# Designing a minibinder against a putative pterin-4-alpha-carbinolamine dehydratase

The binder covers a largely helical surface of this bacterial putative pterin-4-alpha-carbinolamine dehydratase, where aromatic and aliphatic side chains lie among polar ones, and extends to segments near both ends of the target chain.

Target sequence: MSKLSERMSKPQPAGTPPLAQAKIDEYLKQVPGWEHRDGAIRKTYSFKNYYETVAFVNMVAWIAHREDHHPEMLMGYNKCQVAWNTHSVGGISMNDFICAAKIESLCLI

Starting binder: RRKFFENYPVEAPPGSTLEELREVAEEVVRKYASPDVDYLNIFVEFGNKIRAFIYDTKTGELTLLEPQ

Backbone model:
Amino acid sequence: MSKLSERMSKPQPAGTPPLAQAKIDEYLKQVPGWEHRDGAIRKTYSFKNYYETVAFVNMVAWIAHREDHHPEMLMGYNKCQVAWNTHSVGGISMNDFICAAKIESLCLI
Amino acid sequence: RRKFFENYPVEAPPGSTLEELREVAEEVVRKYASPDVDYLNIFVEFGNKIRAFIYDTKTGELTLLEPQ
């Protein structure tokens, strides 16, 4: 199976169900530090200062625009929580994990 | 009047090293840096990966964004 970060988000066909919990648990192993809570997969990133935090937010916004899949973000002075879910399926989809993995690729490669 | 930052998504070849990615970001700085903008955010895509650099116009520093 190819790395999640190398995959492209795709629109979910009408009636697509959300990922089952077993699949969510499996994919969480591929995105370290992400957790499934309150209807989304989430991770909080920390930075040295406000402008690095803003740069991160803009980078995530660019990924979201390119993938046509959008997160909720909660930013503070030096922290940003990113949360992905997929309203059209009523839960978590493959696209949520693809986008989380793309953010993780910033840190590893 | 003053701008906080501008965002520059750019591309580099797949398999680029970190040094090569920094050189791409430096070219963006040479081309676009302006005293009217405090920061340039440079998103270098190479294959299906991204590295982000921040250029601070006042200090002249180009820093790799590395979240904790």

The 68-residue binder lays its strands across the target helix carrying Y51, A55, N58, M59 and W62. Its third strand also reaches target L106 and I109, and its tail lies beside target S46.

All structures here, and all verdicts on whether a mutation strengthens, weakens or maintains binding, come from computation rather than measurement. Each trial mutates the incumbent, the best binder so far, and is compared with it.

## Trial 1: A52F

What happens when a small alanine becomes phenylalanine?

Prediction: A52F is predicted to be very damaging. Binder A52, on the third strand, only grazes target M59 and L106. The mutant cannot be placed reliably on the target, perhaps because a rigid ring does not fit here.

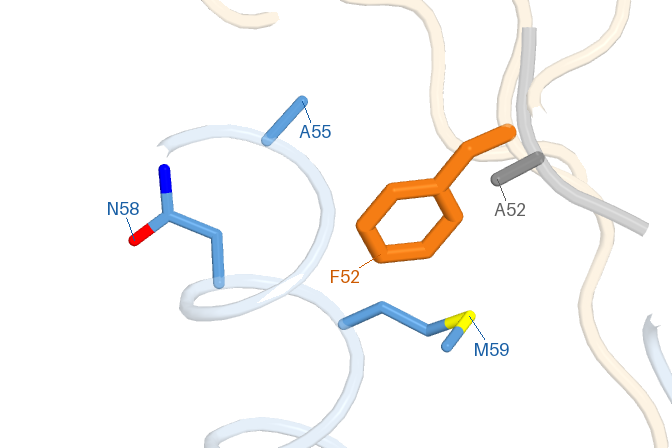
A52F, with the old side chain in gray, the new in orange, and target A55, N58 and M59 in blue. Each close-up shows one of several predicted models, with close polar atoms joined by dashes; the description keeps to bonds found in a majority of the models.

## Trial 2: F43E/N48E

How does the binder fare with two more glutamates?

Prediction: F43E/N48E brings a large predicted loss. Binder F43, on the second strand, rests against target N58, M59 and W62, while loop residue N48 hydrogen-bonds to the backbone of target E6. No dependable complex emerges afterward. Burying a charge in place of the ring is plausibly costly, but neither mutation is tested alone.

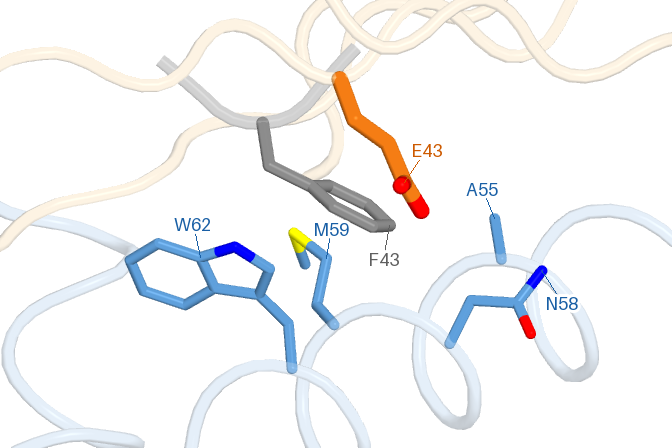
F43E beside target A55, N58, M59 and W62.

## Trial 3: R51K

Does it matter which positive residue occupies this third-strand position?

Prediction: With R51K, predicted binding is greatly improved, and the mutant becomes the incumbent. Arginine hydrogen-bonds to the target backbone at L106 and I109; lysine does so at S105, L106 and L108. Its compact ammonium group may better suit the carbonyls at this helix end. Binder K49 also gains contact with target S105, while binder I50 reaches target M59 and bonds through its backbone to S105.

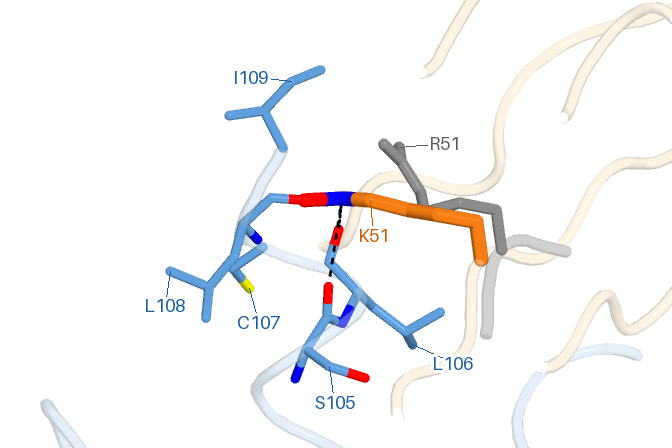
R51K with target residues S105 through I109.

## Trial 4: K51Q

Can neutral glutamine stand in for that lysine?

Prediction: K51Q reduces predicted binding, so lysine stays. Glutamine touches target I109 but lacks lysine's bonds to the target backbone, and binder K49 and I50 lose packing against target S105 and M59, respectively. Positive charge probably helps at this helix end.

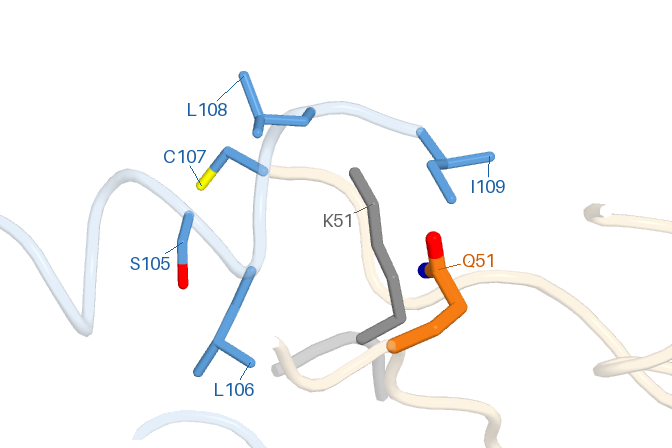
K51Q with target residues S105 through I109.

## Trial 5: P9V/K49R

What follows from valine in the first strand and arginine in the third?

Prediction: P9V/K49R is a predicted loss. Valine touches target W62, as proline does. Arginine trades lysine's contact with target S105 for a hydrogen bond to the backbone of target L108, and binder E45 gains one to W62. These contacts do not explain the decline.

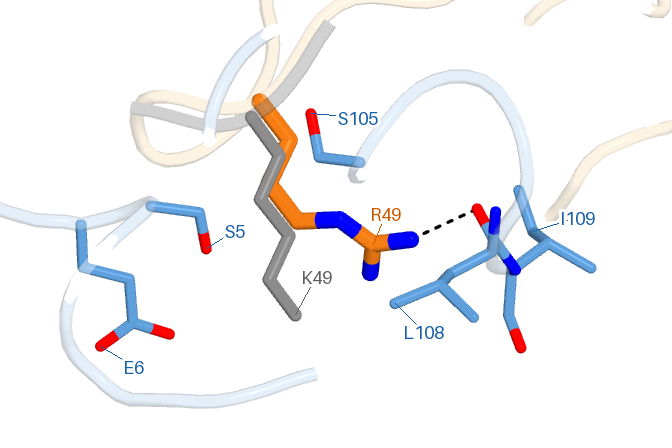
K49R near target S105, L108 and I109.

## Trial 6: E45M

What if a second-strand glutamate becomes methionine?

Prediction: E45M is predicted to be tolerated, with binding about unchanged, and is not carried forward. Glutamate lies against target W62 and forms a salt bridge with target R66. Methionine packs against both, while binder I50 loses contact with target I63. Nonpolar packing may roughly compensate for the charge pair.

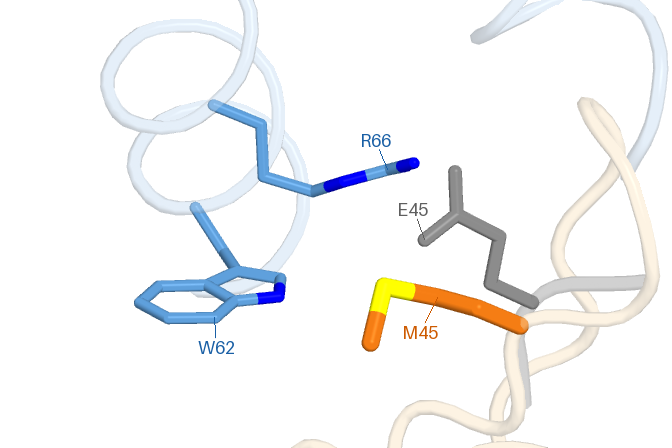
E45M beside target W62 and R66.

## Trial 7: F43L

Can leucine do the work of phenylalanine?

Prediction: Predicted binding is sharply reduced by F43L. The ring lies against target N58, M59 and W62, whereas leucine merely brushes the first two. Despite new contacts elsewhere, binder N7 and P9 lose packing, and binder N48 loses its bond to target E6. Hydrophobicity alone appears insufficient here.

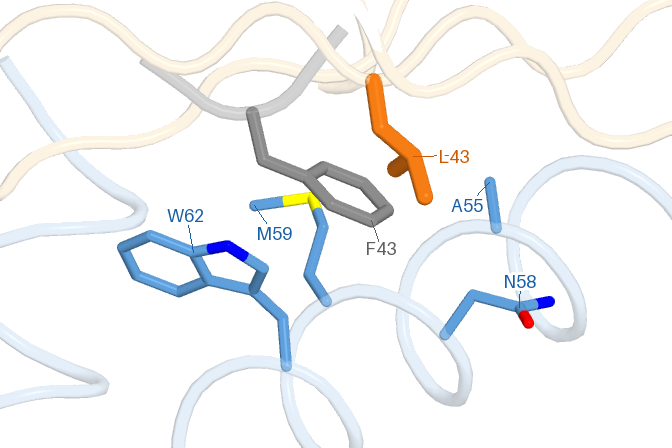
F43L with target A55, N58, M59 and W62.

## Trial 8: E45Q/N48M

How do glutamine in the strand and methionine in the following loop combine?

Prediction: E45Q/N48M is predicted to be damaging. Glutamine replaces the salt bridge to target R66 with a hydrogen bond. Methionine touches target E6 and M8, but the hydrogen bonds from binder position 48 to target E6 and K102 disappear. Weaker polar anchoring at either position could be responsible.

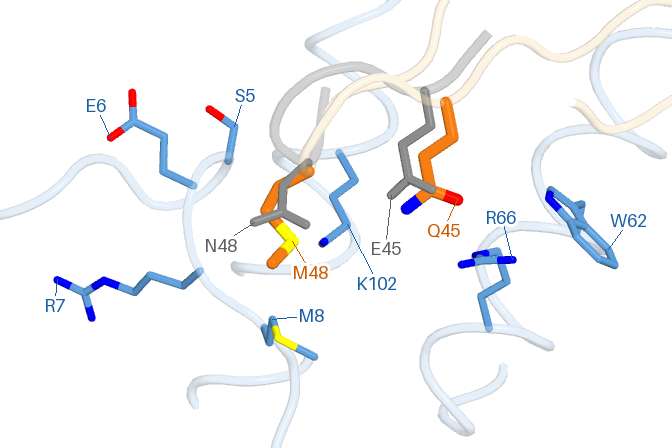
E45Q/N48M among target E6, M8, W62, R66 and K102.

## Trial 9: N48R/A52Y

What comes of enlarging both a loop residue and a strand residue?

Prediction: A large predicted loss follows N48R/A52Y. In the incumbent, N48 bonds to target E6 and K102, and A52 scarcely reaches target M59 and L106. The mutant has no trustworthy bound arrangement. This echoes A52F and suggests trouble with rings at position 52, though arginine may contribute.

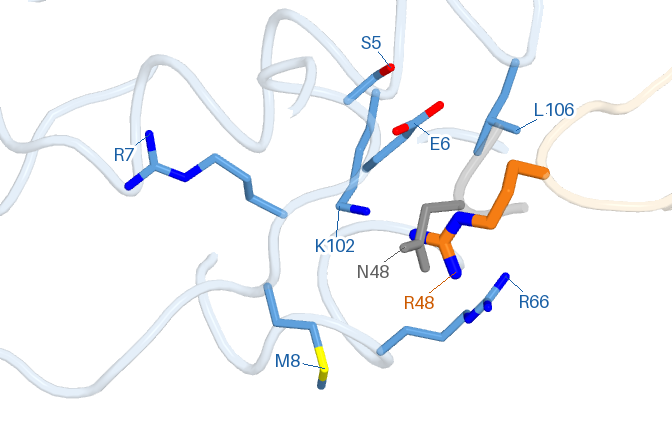
N48R near target E6, M8, R66 and K102.

## Trial 10: F4W

How does a larger aromatic fare in the binder's opening loop?

Prediction: F4W is predicted to be advantageous and joins the incumbent. Going into this trial, phenylalanine contacts only target Y51; tryptophan spans target Y50, Y51 and V54. Its broader ring system probably covers this hydrophobic patch more fully.

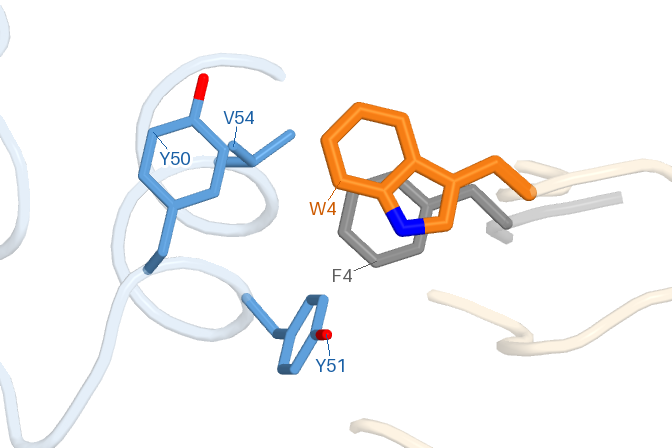
F4W beside target Y50, Y51 and V54.

## Trial 11: N41I

Does the second strand accept isoleucine for asparagine?

Prediction: N41I greatly reduces predicted binding. Asparagine sits against target A55, which might seem a natural partner for isoleucine, yet the mutant cannot be positioned with confidence. The branched shape may fit poorly, but the contacts leave the cause open.

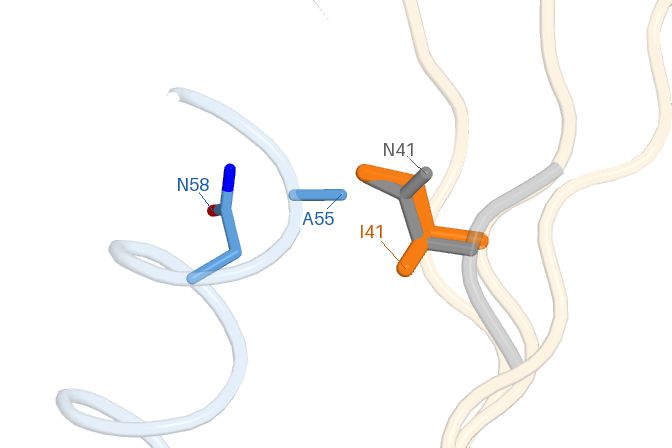
N41I with target A55 and N58.

## Trial 12: N48E/I54R

What is the effect of introducing two opposite charges?

Prediction: N48E/I54R is predicted to be severely damaging. Binder N48 bonds to target E6 and K102, and I54, on the third strand, contacts target E52 and A55. The mutant yields no reliable complex. Glutamate might repel E6, or arginine might crowd the helix; their effects cannot be separated.

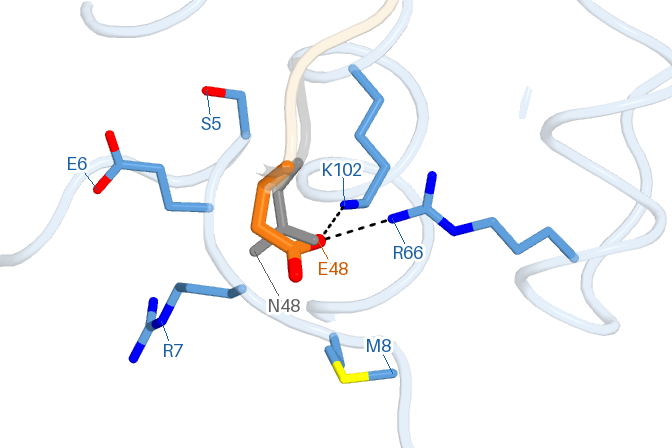
N48E near target E6, R7, R66 and K102.

## Trial 13: E45V/K49R

How does arginine at 49 fare alongside valine at 45?

Prediction: E45V/K49R gives a steep predicted loss. Valine touches target W62 but gives up the salt bridge to target R66, and arginine only skims the target's end, where lysine rests on S105. Binder F43, N48 and I50 also lose contacts with target W62, K102 and I63, respectively. Since E45M is tolerated, this wider loosening may matter more than the salt bridge.

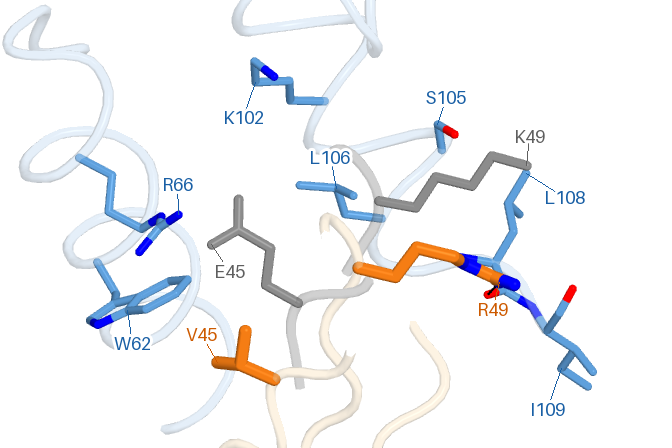
E45V/K49R among target W62, R66, K102 and S105.

## Trial 14: K49H/K51M

What happens when two third-strand lysines are replaced?

Prediction: Predicted binding is much reduced with K49H/K51M. Histidine hardly retains the contact with target S105, and methionine touches target C107 instead of bonding to the surrounding backbone. Binder N48 and I50 lose backbone hydrogen bonds too. The pattern resembles K51Q, although histidine may share the blame.

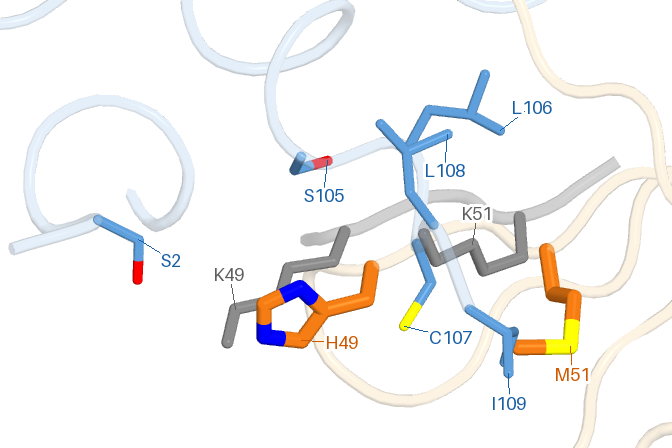
K49H/K51M with target residues S105 through I109.

## Trial 15: F43H

Can a different ring serve at position 43?

Prediction: F43H is predicted to be damaging. Histidine keeps phenylalanine's contacts with target N58, M59 and W62, so the partners alone offer no explanation. A smaller, more polar ring presumably suits this mostly nonpolar site less well.

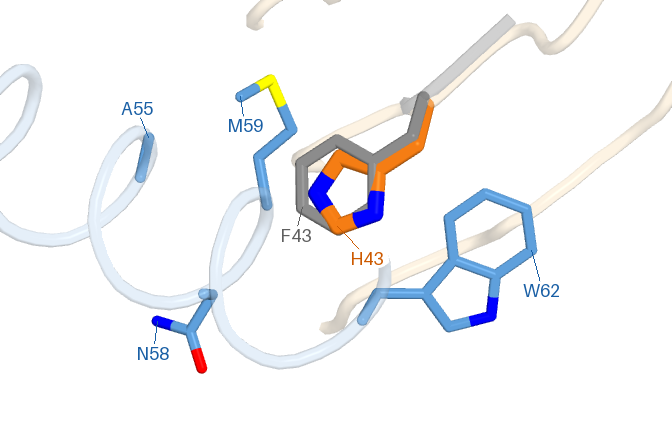
F43H beside target A55, N58, M59 and W62.

## Trial 16: F5Q/A52L

What results from glutamine in the first strand and leucine in the third?

Prediction: F5Q/A52L is a predicted gain, and both mutations are kept. Glutamine preserves the contact with target V54 and adds a hydrogen bond to the backbone of target Y51. Leucine settles against target A55 and M59, perhaps filling space that alanine leaves and rings cannot fit. Binder N7 and N48 lose hydrogen bonds to target N58 and K102, and binder L65 leaves target F56. Neither mutation can be credited alone.

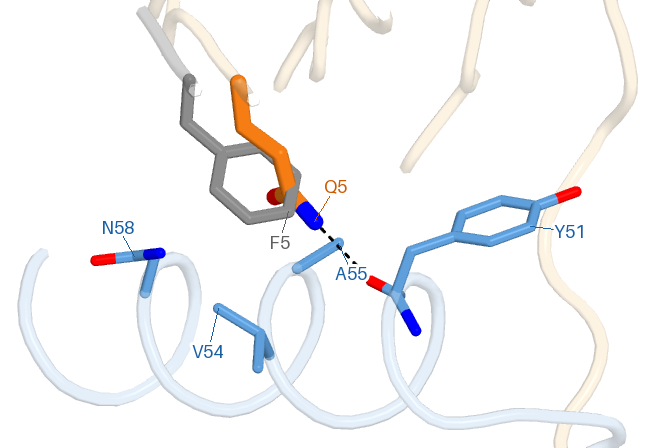
F5Q with target Y51, V54, A55 and N58.

## The design carrying F4W/F5Q/R51K/A52L

This is the best design overall, with a confidently modelled interface and predicted binding greatly improved over the start.

Final binder: RRKWQENYPVEAPPGSTLEELREVAEEVVRKYASPDVDYLNIFVEFGNKIKLFIYDTKTGELTLLEPQ

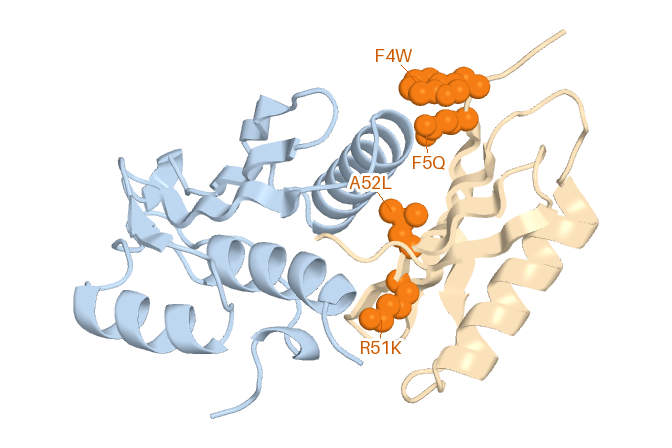
The final complex, with the target pale blue, the binder pale orange and the mutated side chains as orange spheres.

## What this target wants from a binder

Along the target helix, the predictions favor well-fitted nonpolar side chains: binder W4 over target Y50, Y51 and V54, and binder F43 against target N58, M59 and W62, supported by binder I50 and I54. Binder Q5 and L52 are favored as a pair. Toward the target's ends, they favor hydrogen bonds to its backbone, from binder K51 to S105, L106 and L108, and from binder N48 to E6. Position 45 accepts glutamate or methionine.

The predictions argue against smaller or more polar residues at binder position 43, aromatic rings at 52, isoleucine at 41 and replacing lysine at 51. Mutations at 9, 48, 49 and 54 appear only in losing pairs, so the case for leaving each alone is less certain.